# Substitutions in a minibinder against LolB

The target was the outer-membrane lipoprotein LolB from Jezberella montanilacus.

Target sequence: MLLAGCAVTEIPAPVSTADFARSGRFAVQSQRFNQNPENSQGGFAWQDRGNTLLLDLISPMGGTLARVSVNSREAVLTRSNGETISATSPDELIQIAIGQNMPVSDLRDWLRGRLSKHAASTVRDLSRDELGHLTGFTQDGWQVNLSKYDGLGPRAIALRRDLAGQQLSIRLIVD

Starting 75-residue minibinder: DDDDDGFDWRKNNKQTLEQYFEMFEKEFEAEGVPPGKDIIDAIEQKFARYRKEFRKQFGDDFEDVWEELRREKRR

Backbone model:
Amino acid sequence: MLLAGCAVTEIPAPVSTADFARSGRFAVQSQRFNQNPENSQGGFAWQDRGNTLLLDLISPMGGTLARVSVNSREAVLTRSNGETISATSPDELIQIAIGQNMPVSDLRDWLRGRLSKHAASTVRDLSRDELGHLTGFTQDGWQVNLSKYDGLGPRAIALRRDLAGQQLSIRLIVD
Amino acid sequence: DDDDDGFDWRKNNKQTLEQYFEMFEKEFEAEGVPPGKDIIDAIEQKFARYRKEFRKQFGDDFEDVWEELRREKRR
Repeated sequence: MLLAGCAVTEIPAPVSTADFARSGRFAVQSQRFNQNPENSQGGFAWQDRGNTLLLDLISPMGGTLARVSVNSREAVLTRSNGETISATSPDELIQIAIGQNMPVSDLRDWLRGRLSKHAASTVRDLSRDELGHLTGFTQDGWQVNLSKYDGLGPRAIALRRDLAGQQLSIRLIVD
Repeated sequence: DDDDDGFDWRKNNKQTLEQYFEMFEKEFEAEGVPPGKDIIDAIEQKFARYRKEFRKQFGDDFEDVWEELRREKRR
């Protein structure tokens, strides 16, 4: 597809109409009192077109472990075996897919380095770096840290939540 | 960031790789090991087939953690 550097104008890469796309790796660690830690880790691909979101959780053995798609009406989880599950919230589907809660709806803004639209009355302990980037805050029980910004947003996201005797830690590292 | 909640990528990597090892082990126990191989060799070959993607998804620690796990499994 790359031409040999002649003066021919490159056609823009075919884009699936994604307005915002990131990929990378994730890790989730859950620790319950008196139990062994539970861990999940893999790759992800995130495509957000505003009216739709597509999140792939990716196996090191190839293919998609799970796909969560979100539109204005519903969220749908598709497993590698073809099974589908619908819900009104993508967060519920991530719980089903990897056994842990993840705030997917809020991540739509956090991956862009922005607070959620409903955050104004619920955010605490807000911090920013000298360039004005969000670096930390607490929202809805989540302790959030954002760092290693590039031109699109943070490339390192750390989430922590202590709830009902469970300590949950989530890490996203963006390519 | 790691200091705030004690999260440890290396520890998480090792535990997750152990889970994949166990998954492959169960798969070979159910389906049989290829002729001419013991089960550990078959599992190692499965990891080798996907090594590039494992390195990508597990990061810089992958090779060290994998070598540690290999040694533990072979005793």

Every structure and binding outcome described here came from computation, not from measurement.

## F7->L

Binder F7, in the N-terminal loop, lay against target strand residues A27, Q29, S169 and R171. With F7->L, predicted affinity fell far below that of the parent, the best design so far. No reliable binding pose emerged. Leucine probably could not cover the surface spanned by the flat ring.

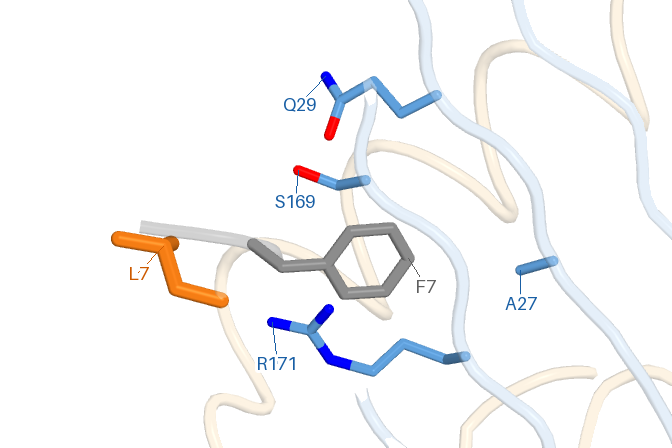
F7->L overlaid on the parent's pose, with the old side chain gray, the new one orange and target A27, Q29, S169 and R171 blue. In every panel, a dashed line is a polar contact in that particular model; the discussion ignores those that don't recur across predictions.

## F7->L, E53->Y and F58->S

This design combined F7->L with two helix 2 substitutions. Binder E53 had touched target P60, while binder F58 met target Q41 and hydrogen-bonded through its backbone to target R25. Compared with the parent, it showed a large predicted loss of affinity. Its placement was uncertain, and because F7->L was damaging alone, the other substitutions could not be judged.

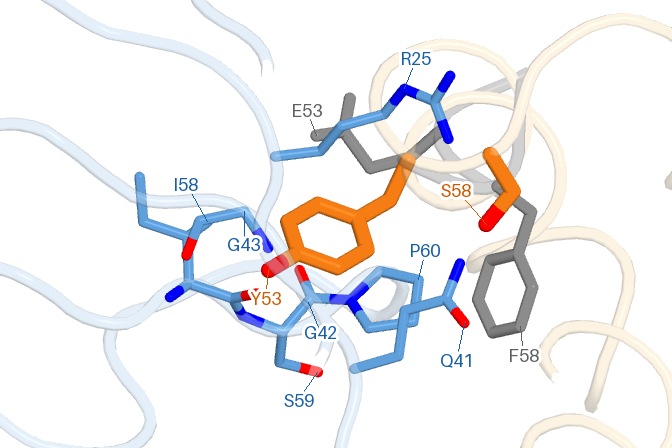
E53->Y and F58->S overlaid on the parent's pose, near target R25, Q41 and P60.

## W9->Y

In helix 1, binder W9 rested on target R25, A27, R171 and I173. The model indicated that W9->Y weakened the interface. Tyrosine reached only R171, suggesting that the broader indole was needed to bridge these strand residues.

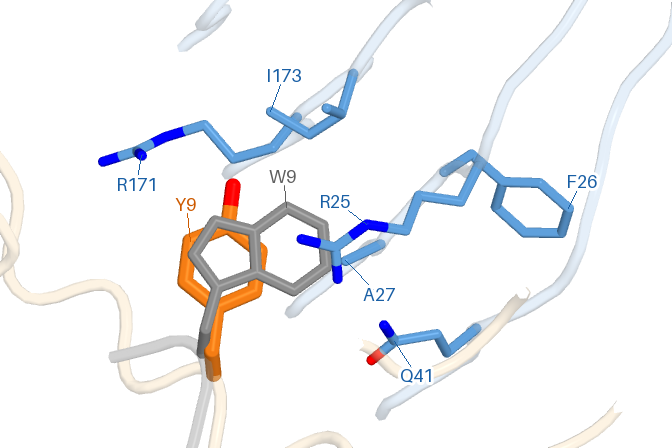
W9->Y beside target R25, A27, R171 and I173.

## M23->R, E53->I and Q57->R

Binder M23, in helix 1, touched target M61, and binder E53 touched target P60. Binder Q57, in helix 2, lay against target G42, G43 and P60, hydrogen-bonding to nearby target backbone. Together the substitutions sharply lowered predicted affinity. The complex could not be modelled reliably. Long, charged arginines may have suited this snug, partly nonpolar site poorly, though no substitution was isolated.

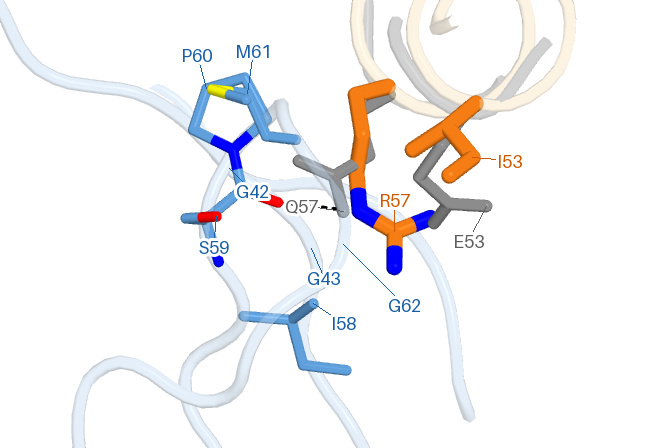
Q57->R and E53->I near target G42, G43, P60 and M61.

## Q57->N

Binder Q57 had hydrogen-bonded to the backbone of target G43, I58 and S59, and through its own backbone to target Q41. Against the parent, the binder carrying Q57->N showed a gain in predicted affinity. N57 hydrogen-bonded to target Q41 and the G42 backbone while still touching P60. Binder E53 moved from target P60 to M61 and G62, and binder F54 gained contact with M61 as binder M23 lost it. The shorter amide probably let helix 2 settle better against this target loop. This design became the parent.

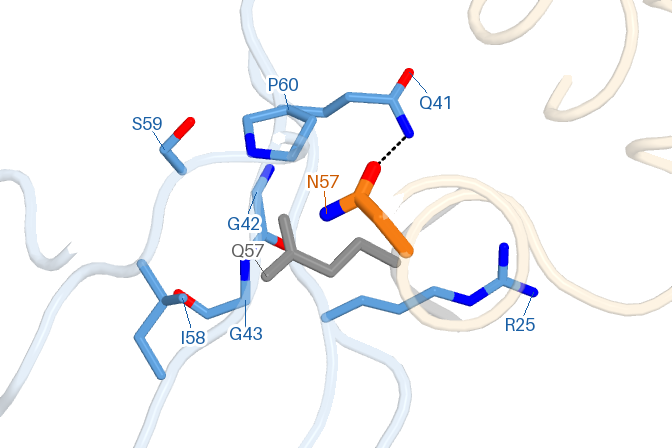
Q57->N among target Q41, G42, G43, S59 and P60.

## Y50->H

Binder Y50, in helix 2, leaned on target M61. In the model, Y50->H weakened the interface. Histidine still touched M61, but binder N57 lost its hydrogen bond to target Q41. A smaller, more polar ring was probably a poorer partner for methionine.

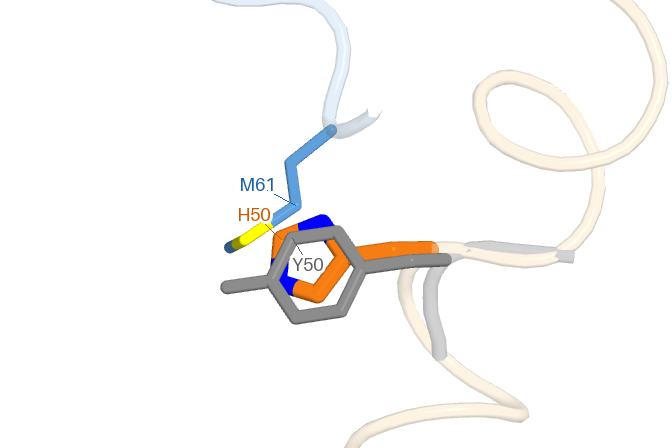
Y50->H beside target M61.

## T16->Y

Binder T16, in helix 1, sat against target Q41 and hydrogen-bonded to it. With T16->Y, expected affinity dropped far below the parent's. No dependable pose was found, perhaps because a space suited to threonine could not hold a bulky ring.

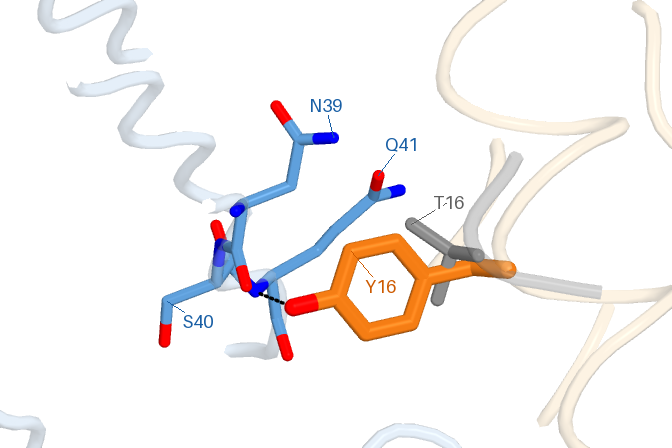
T16->Y near target N39, S40 and Q41.

## N13->Y

Binder N13, a helical turn from T16, also hydrogen-bonded to target Q41. The binder carrying N13->Y showed a large loss of computed affinity. Its position on the target was unresolved. Tyrosine likely removed the amide's hydrogen bond and crowded the site.

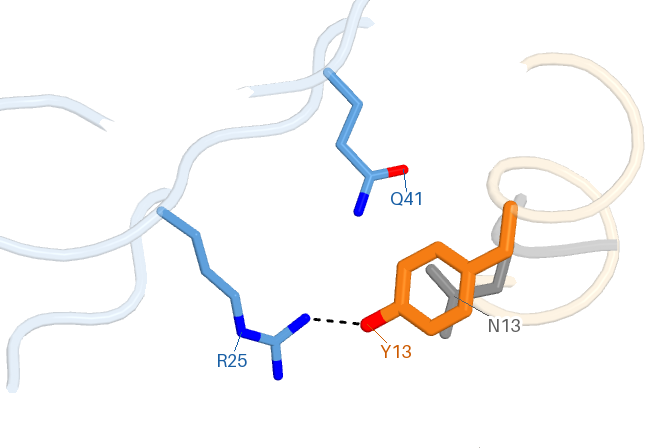
N13->Y near target R25 and Q41.

## Y50->I

This substitution put a branched aliphatic side chain in place of binder Y50, which touched target M61. The model had Y50->I weakening the interface. Isoleucine kept contact with M61, but the backbone hydrogen bond from binder F58 to target R25 disappeared. Taken with histidine, this suggested that neither a ring nor hydrophobicity alone could replace tyrosine.

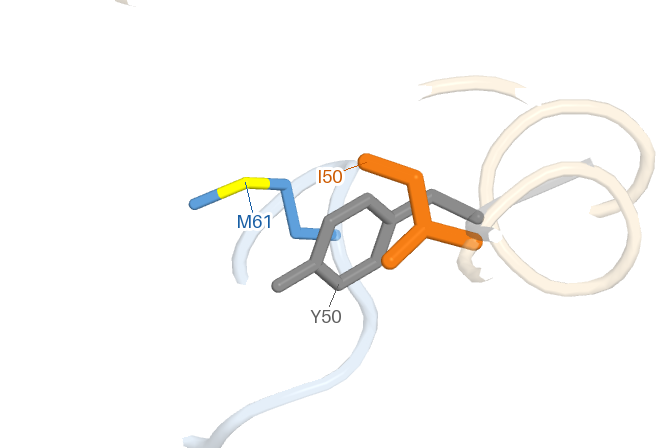
Y50->I beside target M61.

## F7->Q

Here a flexible amide replaced the ring of binder F7, which covered target A27, Q29, S169 and R171. Relative to the parent, F7->Q greatly lowered predicted affinity. As with leucine, no trustworthy pose resulted, pointing to a need for a broad aromatic face.

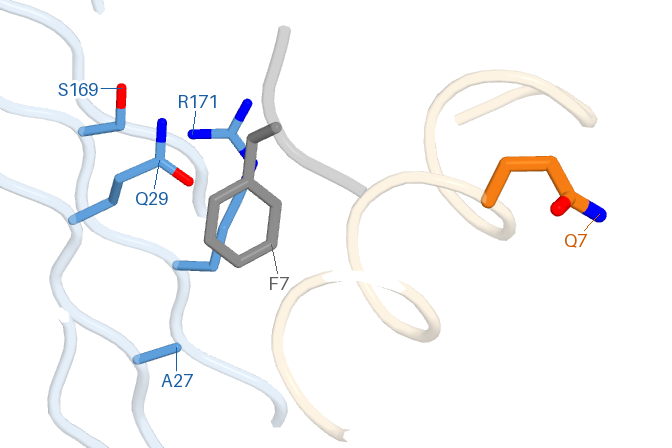
F7->Q overlaid on the parent's pose, with target A27, Q29, S169 and R171.

## N12->H

Binder N12, in helix 1, hydrogen-bonded to target Q41. Compared with the parent, the N12->H design lost predicted affinity. Histidine kept that bond, added hydrogen bonds to target N39 and touched target A27, and binder Q15, T16 and Q19 also gained contacts. However, binder D5 left target R160 and S169, and binder F7 left A27. These loop losses, or the cost of burying a polar ring, may have outweighed the gains.

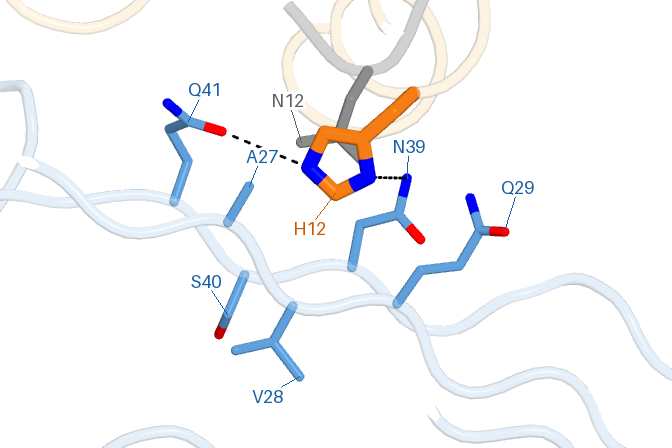
N12->H among target A27, Q29, N39 and Q41.

## F7->L, N12->Q and Y50->F

In the parent, binder F7 covered the patch around target A27 and R171, binder N12 bonded to target Q41, and binder Y50 met target M61. The modelled interface was much weaker with all three substituted. Binder L7 retained only R171, Q12 reached target N39 and the V28 backbone, and F50 stayed on M61. Binder D5 lost target R160 and S169. F7->L was a plausible cause, given its effect alone, but the others may have contributed.

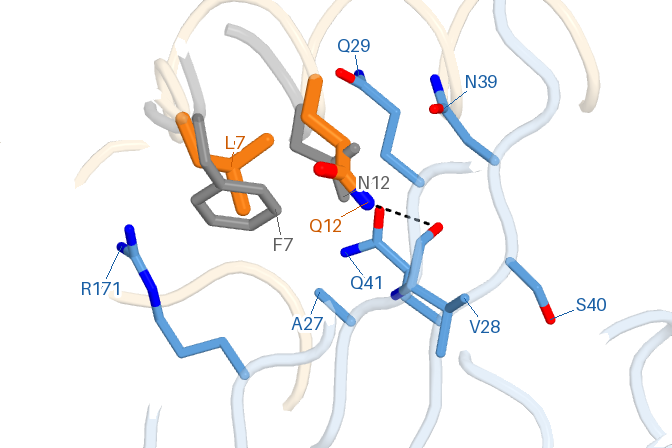
N12->Q and F7->L near target A27, V28, N39 and R171.

## E53->M

Binder E53 lay against target loop residues M61 and G62. With E53->M, predicted affinity was lower than the parent's. Methionine kept both contacts, binder N12 gained a backbone hydrogen bond to target N39, and binder N57 lost its bond to target Q41. These contacts did not clearly explain the decline.

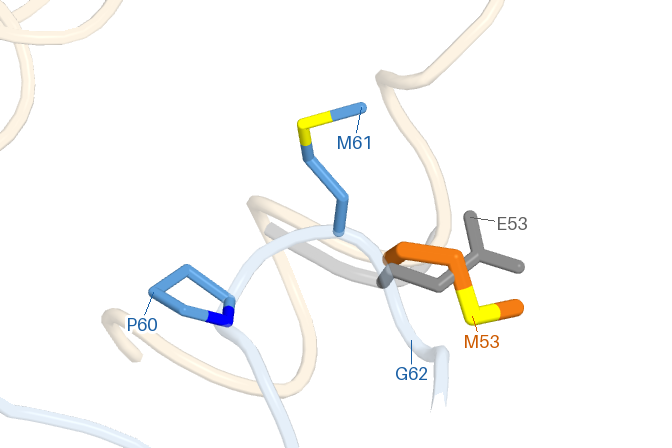
E53->M beside target P60, M61 and G62.

## D4->Y, Q15->H and Q19->L

Binder loop residue D4 only grazed target R160. In helix 1, binder Q15 hydrogen-bonded to target N39, which binder Q19 just brushed. The combined design showed a steep loss of expected affinity and could not be placed with confidence. Losing the N39 bond or the negative charge near R160 may have mattered, but the effects were inseparable.

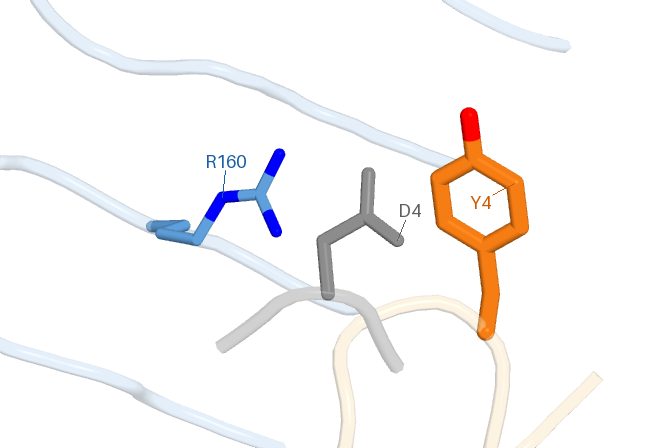
D4->Y overlaid on the parent's pose, beside target R160.

## G59->P

Binder G59, in the loop after helix 2, made marginal contact with target R25. According to the model, G59->P greatly weakened the interface. Proline rested against R25, but binder D5 lost target R160 and S169, and binder N57 lost its bond to target Q41. Proline's rigid backbone may have distorted a turn that glycine allowed.

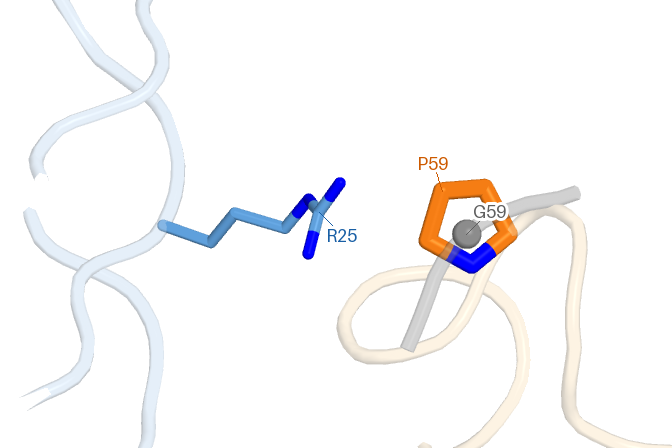
G59->P beside target R25.

## D2->E, F24->Y and F54->H

The backbone of binder loop residue D2 hydrogen-bonded to target R171. Binder F24, in helix 1, touched target M61, and binder F54, in helix 2, touched target P60 and M61. With these substitutions, computed affinity fell far below the parent's. Binder E2 had no lasting contact, Y24 scarcely reached M61, and H54 kept only M61. Other contacts shifted both ways, with binder F47 reaching M61 and binder T16 losing its bond to target Q41. Added polarity around the nonpolar target loop was a possible cause, though it was not tested alone.

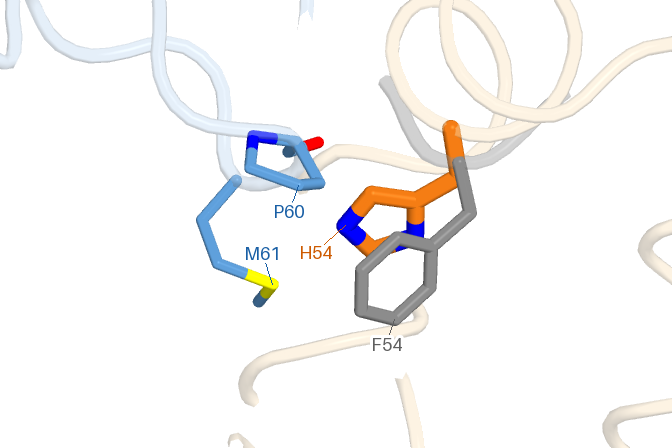
F54->H beside target P60 and M61.

## T16->S

This substitution kept the hydroxyl but removed the methyl of binder T16, which both touched and hydrogen-bonded to target Q41. The T16->S binder showed a predicted loss of affinity against the parent. Serine hardly met Q41, and binder N57 lost its hydrogen bonds to target Q41 and G42. With tyrosine also disfavored, threonine appeared to fill the space without crowding it.

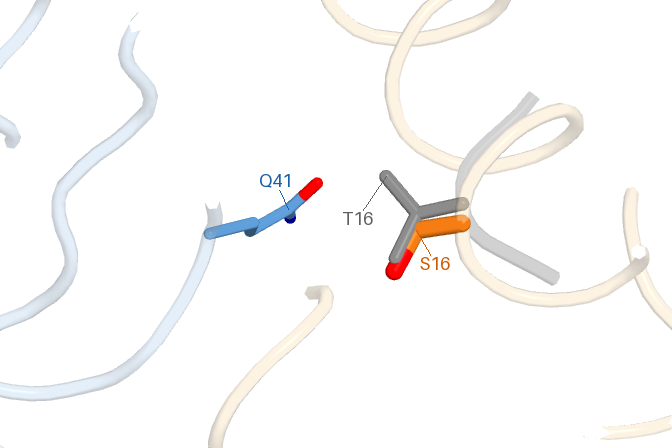
T16->S beside target Q41.

## N12->F, R55->K and F58->L

Binder N12 hydrogen-bonded to target Q41, while binder R55, in helix 2, had no persistent target contact. Binder F58 touched target Q41 and P60, with a backbone hydrogen bond to target R25. The model indicated that these substitutions greatly strengthened the interface, and all three were kept.

Binder F12 spread across target A27, V28, Q29, N39, S40 and Q41. Binder K55 stayed uninvolved, and L58 preserved the contacts of F58. Binder F54 gained a backbone hydrogen bond with target P60, binder N57 switched its hydrogen bonds from target Q41 and G42 to the S59 and P60 backbone, and binder D5 lost its bond to target S169. A nonpolar ring covering the strands, without histidine's burial cost, seemed the likeliest explanation, although no design isolated N12->F.

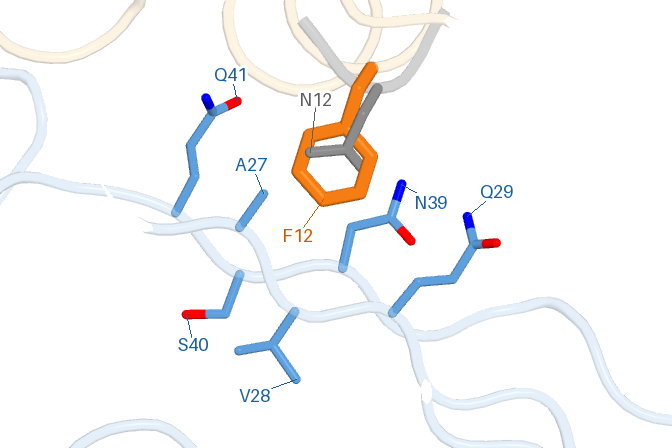
N12->F with target A27, V28, Q29, N39, S40 and Q41.

## The design with N12->F, R55->K, Q57->N and F58->L

The best design carried these four substitutions. Its interface was confidently modelled, and its predicted binding was far better than the starting design's.

Final sequence: DDDDDGFDWRKFNKQTLEQYFEMFEKEFEAEGVPPGKDIIDAIEQKFARYRKEFKKNLGDDFEDVWEELRREKRR

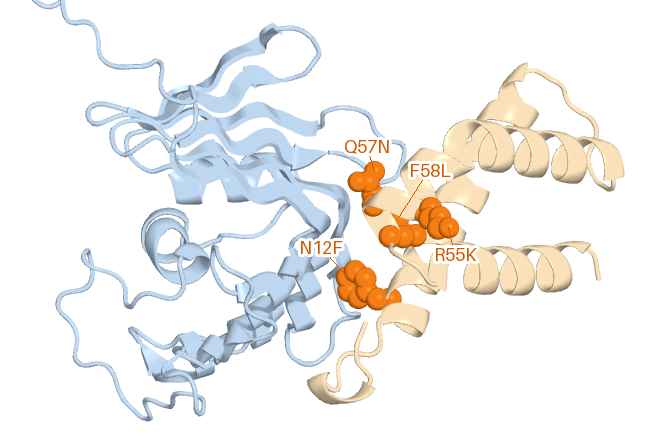
The final complex, with the target pale blue, the binder pale orange and side chains that differ from the start as orange spheres.

On the target's strands, the predictions favored broad aromatic side chains: binder F7 and W9 over target A27 and R171 and, as part of a combined change, binder F12 between target A27 and Q41. Target Q41 was best matched by compact polar residues, binder N13 and T16. In the final model, binder Q15 also hydrogen-bonded to target N39, and binder D2 and D5 formed salt bridges with target K148 and R171, respectively.

Around target P60 and M61, the favored design kept an aromatic lining of binder Y20, F24, Y50 and F54, with L58 alongside. Glutamate was preferred to methionine at binder position 53, and asparagine to glutamine at 57.

The predictions argued against shrinking or removing the rings at binder positions 7, 9 and 50, putting tyrosine at 13 or 16, trimming T16 to serine, or placing proline at 59.